# Fitting a nanobody to an exopolysaccharide O-acetyltransferase

A loop lysine stood out at this site, lying against a tryptophan of the starting nanobody while pairing its charge with a nearby aspartate. It belonged to the target, an exopolysaccharide biosynthesis O-acetyltransferase from Bacteroidota, whose sequence here may represent a single domain.

Target sequence: MRKLLWNFLSKIYPLFLRKRYRMNIGKNVIISYKARLDKSINPSGIYIGDNTWILANSLILAHDHLRSLKLDTHIGSNCLIGVDSIIMPGITIGNHVVVGAGAIVTKNIKSNCIVAGNPAKVIKEGVKLNDKGQLINEII

Starting nanobody: EVQLVESGGGQVETGGSLRLSCQASGSGVEKYVMAWFRQRPGKEREFVATIWPEDNSTTYGSSVKGRFTISRDNAKSTVYLQMNSLKPEDTAVYYCYANLDYYQSWGQGTQVTVSS

Structure prediction before any mutation:
Amino acid sequence: MRKLLWNFLSKIYPLFLRKRYRMNIGKNVIISYKARLDKSINPSGIYIGDNTWILANSLILAHDHLRSLKLDTHIGSNCLIGVDSIIMPGITIGNHVVVGAGAIVTKNIKSNCIVAGNPAKVIKEGVKLNDKGQLINEII
Amino acid sequence: EVQLVESGGGQVETGGSLRLSCQASGSGVEKYVMAWFRQRPGKEREFVATIWPEDNSTTYGSSVKGRFTISRDNAKSTVYLQMNSLKPEDTAVYYCYANLDYYQSWGQGTQVTVSS
């Protein structure tokens, strides 16, 4: 499998989302073209910080159909949003956060942690990521 | 749910300073993540600063880091944005934002104009 096409598309897709849907996307953001973001109801309510990676089949929600609310969803800088994860509408995620594969985020998540599970819970604190979605060694 | 009212906007010279205030009313204000966003002319709304409940940890957008400081005073239910070393590029409408999980509120915004 050639990774070059995936890398190119994942770098271009944020530009398309920003222009076509007015999403608030920072610099050096990677979004899989297979990720699902709220394009229909509240696309301008999605905020993604610099250097964040959004992986395949993740779902970024920004409206609550049950209560008929548009709820802005914020993901900070230097985050990794894992494959098949779900970010519920109205959630704020800080900086340097890893959302584990398949995690269901139902509450705000402070900076510098790893969350996993359904509902997602903090499993590690004190982490940082570089600008390529990779963990950096902690300082003890 | 909380209601937010910004104040402290105005006109200032390049290199000057301003302090924005955001008065929050409602129950449980101290539990909210509080933030400032701005919308520059012809641009999309962008992140400025966030302050978290409990430990008051802060994060800043890259264009304002080192120049702006967010703080909160829970006794007064007020969040501040101290803006120093202002540049013409900081001209924008500044919005206060409050979020507790599924609950979120925006202020109406306050204009900041930095003249050269």

All structures and outcomes here were computed, and none was measured. Numbering runs sequentially along each chain, without an antibody scheme.

That lysine was target K110, and its partners were W52 and D55 in the binder's CDR2. CDR3 lay along the target loops around D72, G90 and N108, while the framework reached target R22, Y47, D72 and H74.

## 1. D101P

The CDR3 mutant D101P was predicted to bind far worse than the starting design. The aspartate had formed a salt bridge with target K107 and a hydrogen bond to the backbone of target N108, whereas the mutant could not be placed reliably. Proline offers neither interaction and restricts the backbone, so it may have distorted the loop.

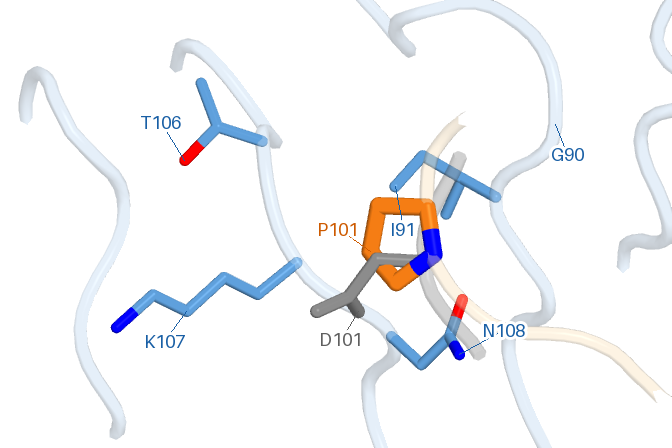
D101P near target K107 and N108, with the old side chain in gray, the new one in orange and target residues in blue. The close-ups each come from a single predicted structure, whose polar contacts are dashed; the description keeps to bonds found in a majority of the models.

## 2. D55G

In CDR2, D55G was computed to be strongly unfavorable. It removed the carboxylate that paired with target K110, and no convincing complex emerged. The lost salt bridge was a likely cause, although glycine may also have loosened the loop.

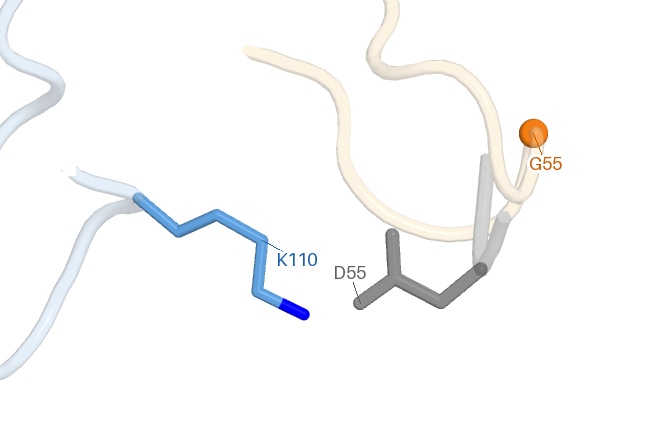
D55G beside target K110, with the mutant laid onto the earlier design's pose.

## 3. N56G and Y103I

Combining N56G in CDR2 with Y103I in CDR3 gave worse predicted binding. Binder N56 had no persistent partner on the target, and Y103 only grazed target R67, yet the mutant's position became uncertain. The contacts did not explain the loss.

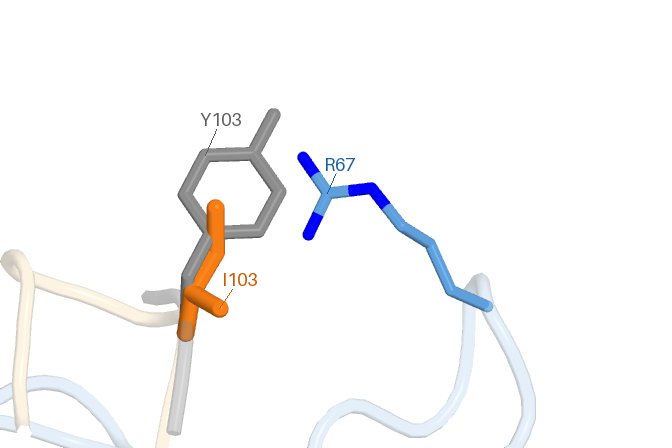
Y103I beside target R67.

## 4. Y102Q

Y102Q, in CDR3, was predicted to bind better and became the best design so far. Tyrosine and glutamine both hydrogen-bonded to the backbone of target T106, so the gain involved no new contact. Perhaps the slimmer, more flexible side chain was easier to accommodate.

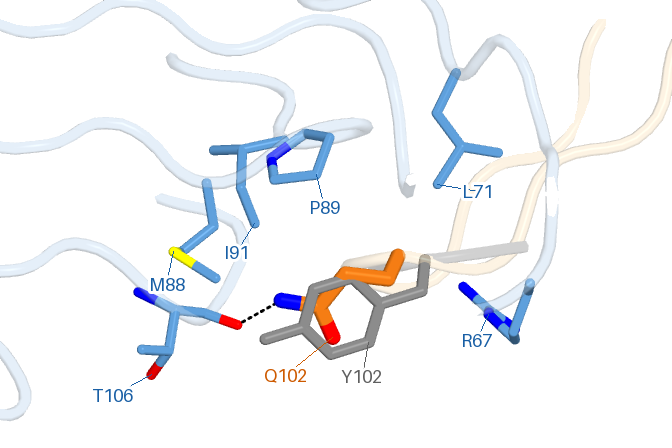
Y102Q among target R67, L71, P89 and T106.

## 5. W52F and S57D

The CDR2 mutations W52F and S57D were computed to be favorable together, and both were kept. Phenylalanine retained the packing against target T92, I109 and K110, exchanging N108 for G94. Where serine had made no lasting contact, D57 rested on target S111 and hydrogen-bonded to its backbone and side chain, both natural donors for a carboxylate.

Elsewhere, binder V33 and T59 gained packing against target N108 and N95, respectively, and binder Q104 gained a hydrogen bond to the backbone of target G90. Either mutation, or both, could have produced the improvement.

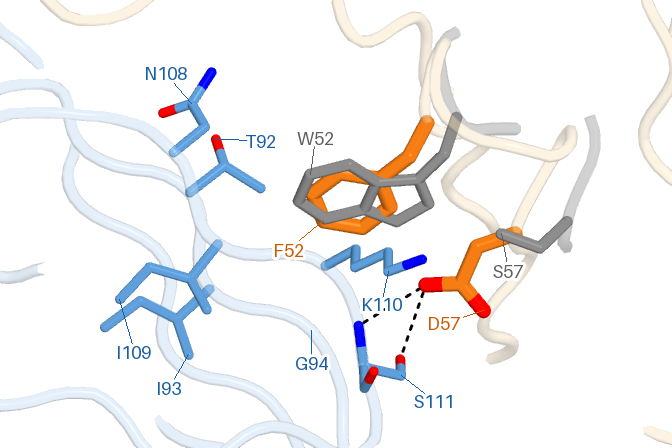
W52F and S57D with target T92, G94, I109, K110 and S111.

## 6. Y103I

On its own, Y103I left predicted binding about the same and was not kept. The tyrosine's glancing contact with target R67 disappeared at no evident cost. This pointed toward N56G as the problem in the third mutant, though the background had since changed.

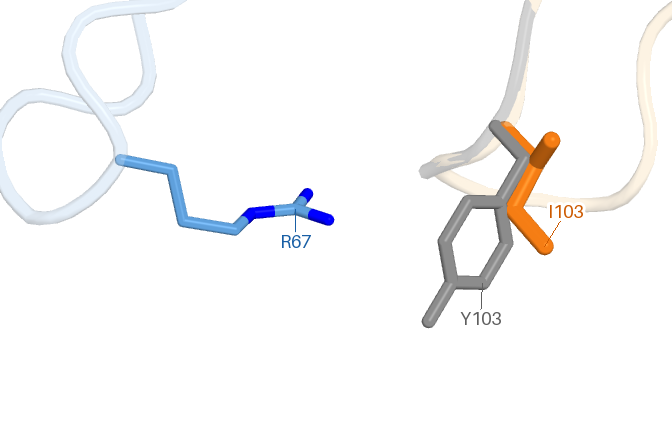
Y103I and the neighboring target R67.

## 7. D57G and N99H

A mutant carrying D57G in CDR2 and N99H in CDR3 was predicted to bind far worse than the best design so far. D57 had held target S111, while N99 had hydrogen-bonded to target T92, N108 and the backbone of G90. No dependable binding geometry remained. Glycine lacks the carboxylate, and histidine may have been too bulky for the asparagine's niche, but the effects could not be separated.

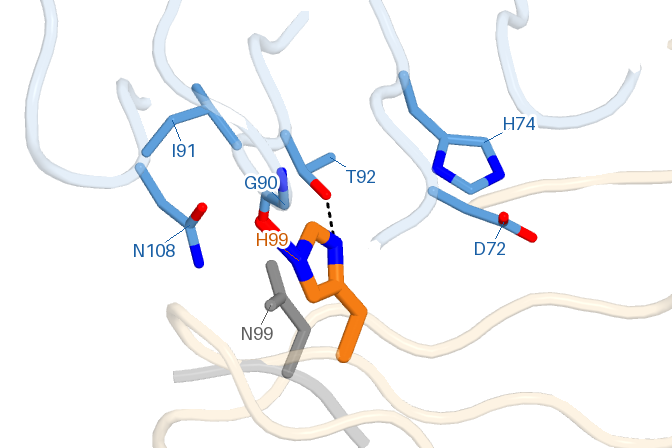
N99H among target G90, T92 and N108.

## 8. D57I and T59P

Pairing D57I with T59P in CDR2 was computed to be highly unfavorable. The original residues had engaged target S111 and the G94–N95 stretch, respectively, and the mutant found no well-defined placement. Isoleucine's side chain cannot accept hydrogen bonds and proline constrains the backbone, so either could have been responsible.

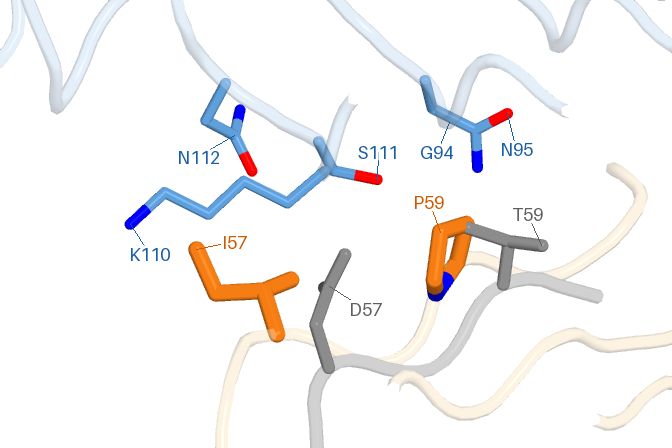
D57I and T59P facing target G94, N95, K110 and S111.

## 9. D101Q

Predicted binding improved with D101Q, which was carried forward. This CDR3 position gave up its salt bridge to target K107 but still lay against that lysine, added packing on target I91 and N108, and hydrogen-bonded to N108 itself in place of its backbone. Binder E44 meanwhile lost its packing against target R22. The charge at 101 was apparently dispensable, and the longer neutral amide may have covered the surface better.

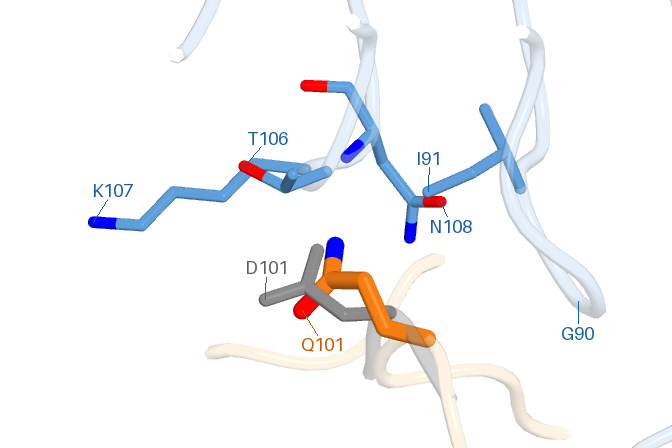
D101Q against target I91, K107 and N108.

## 10. T59L

The CDR2 mutant T59L was predicted to bind far worse. Leucine sat against target G94 and N95 just as threonine had, so the contacts offered no explanation. Shape was one possibility, since leucine branches farther from the backbone than threonine does.

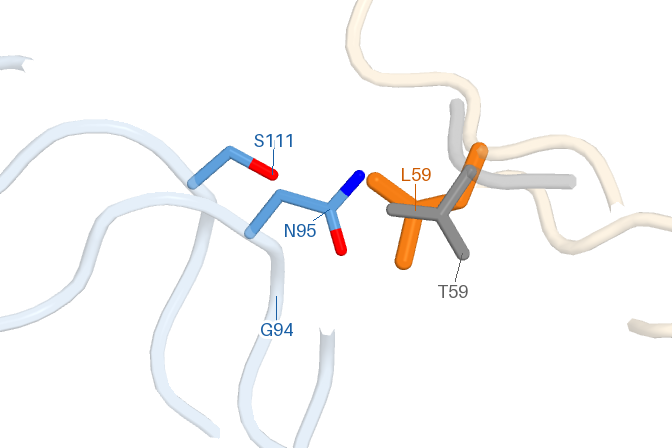
T59L near target G94, N95 and S111.

## 11. F52Q and T59N

Together, F52Q and T59N in CDR2 were computed to be very unfavorable. The phenyl ring had covered target T92, G94, I109 and K110, with the threonine against target G94 and N95, and afterward the complex could not be modelled with confidence. Polar amides probably replaced that packing poorly, though neither mutation was tested alone.

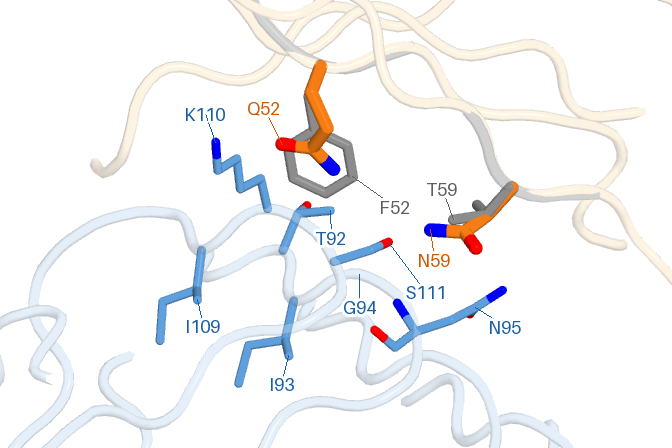
F52Q and T59N laid onto the earlier design's pose, near target T92, G94, N95, I109 and K110.

## 12. D57T and Q101L

With D57T in CDR2 and Q101L in CDR3, predicted binding was much worse. D57 had hydrogen-bonded to target S111 and Q101 to target N108, and the mutant had no reliable orientation. Threonine may have fallen short of the serine, or leucine may have been too nonpolar beside the asparagine.

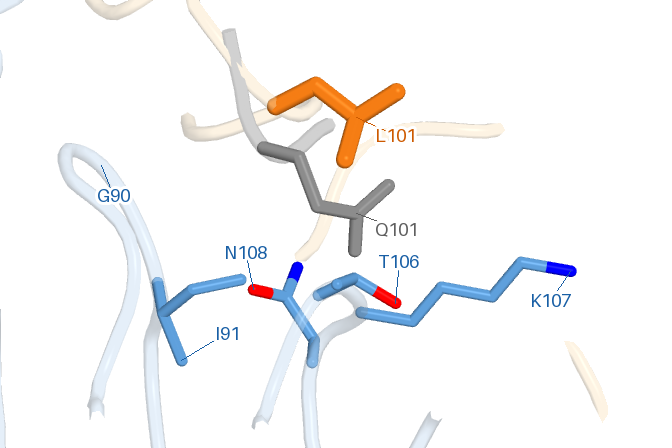
Q101L beside target I91, K107 and N108.

## 13. Q101D and Q102R

The adjacent CDR3 mutations Q101D and Q102R were computed to be unfavorable. Aspartate touched target K107 and hydrogen-bonded to the backbone of N108, but lacked glutamine's packing against target I91 and N108. Binder Q102 had by then only brushed target L71, and its replacement made a backbone hydrogen bond to target R67. The result agreed with the earlier preference for glutamine at 101 and left arginine's own effect unknown.

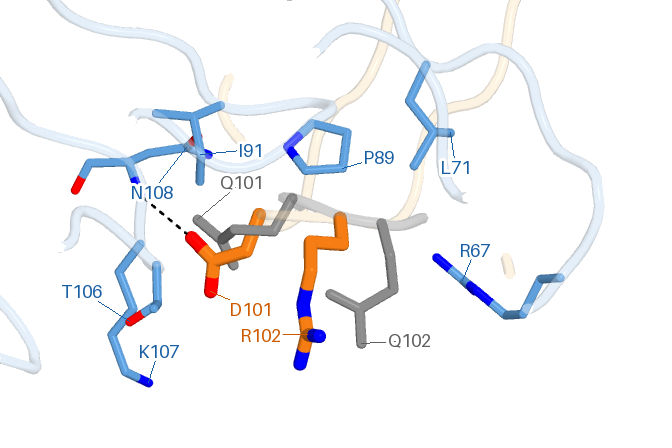
Q101D and Q102R with target R67, L71, I91, K107 and N108.

## 14. M34L and Y97F

The mutant with M34L in CDR1 and Y97F in CDR3 was predicted to bind better and became the best design so far. Position 34 had no stable target contact before or after, and position 97 lost only a faint touch on target D72. Binder N99 even lost a hydrogen bond to target N108. The contacts did not account for the gain, which might have come from packing within the nanobody.

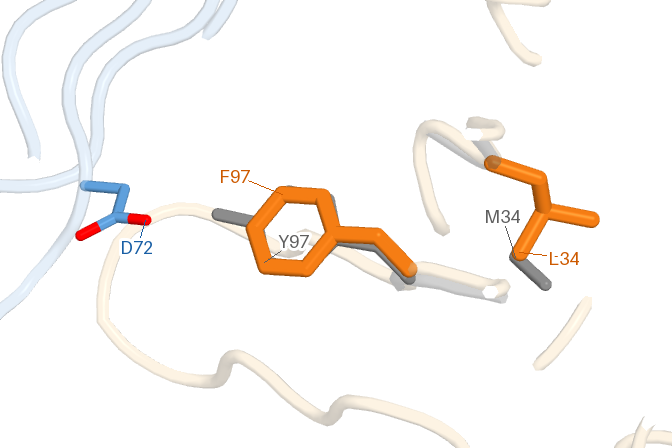
M34L and Y97F, shown with target D72.

## 15. T59I and Y103D

T59I in CDR2 with Y103D in CDR3 was computed to be roughly neutral, and neither was retained. Isoleucine preserved the packing against target G94 and N95, while position 103 remained without a regular partner. Isoleucine shares threonine's branch at the beta carbon, which may explain the contrast with leucine, although compensation by Y103D could not be excluded.

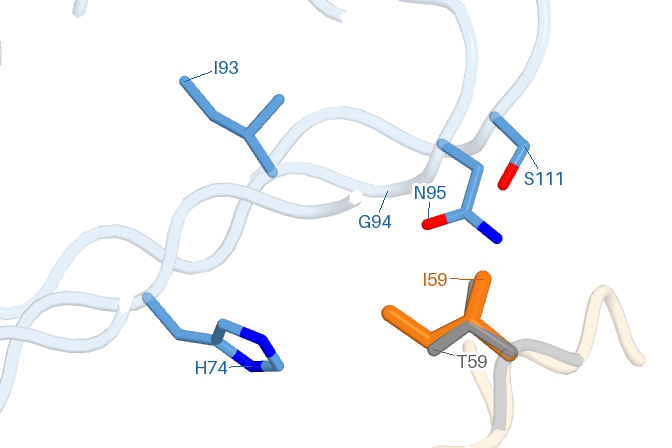
T59I beside target G94 and N95.

## 16. N99S and Q102Y

Introducing N99S and Q102Y into CDR3 made predicted binding far worse. Serine kept the hydrogen bond to the backbone of target G90 but lost those to T92 and N108. Tyrosine packed against target L71, which glutamine had only skimmed, while binder Q101 lost its packing on target I91 and N108. The shorter residue at 99, the bulkier one at 102, or both may have shifted the loop.

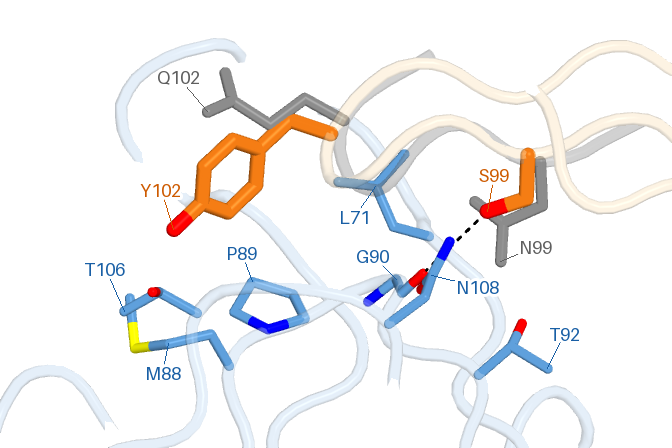
N99S and Q102Y among target L71, G90, T92 and N108.

## The final design and what the target favors

The best design overall was the fourteenth mutant, carrying M34L, W52F, S57D, Y97F, D101Q and Y102Q. It was predicted to bind far better than the starting nanobody, with a confidently modelled interface.

Final sequence: EVQLVESGGGQVETGGSLRLSCQASGSGVEKYVLAWFRQRPGKEREFVATIFPEDNDTTYGSSVKGRFTISRDNAKSTVYLQMNSLKPEDTAVYYCFANLQQYQSWGQGTQVTVSS

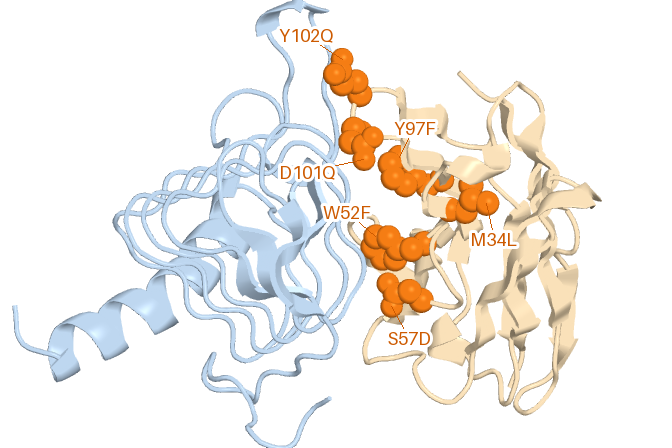
The final complex, with the target in pale blue, the binder in pale orange and side chains that differ from the start as orange spheres.

In CDR2, the predictions favored phenylalanine at 52 against target T92, G94, I109 and K110, aspartate at 55 for target K110, and aspartate at 57 for target S111, though 52 and 57 were only changed in combinations. Position 59 seemed to suit a beta-branched side chain against target G94 and N95.

In CDR3, they favored neutral amides: N99 linking target G90, T92 and N108, Q101 covering target I91, K107 and N108, and glutamine over tyrosine at 102. Binder Q104, never mutated, bonded to the target backbone at D72 and G90, while framework F37, E44 and F47 met target Y47, R22 and H74, respectively. Position 103 appeared tolerant.

The clearest things to avoid, by these predictions, were proline at 101, glycine at 55 and leucine at 59, followed by combinations that removed the ring at 52, the carboxylate at 57 or the asparagine at 99.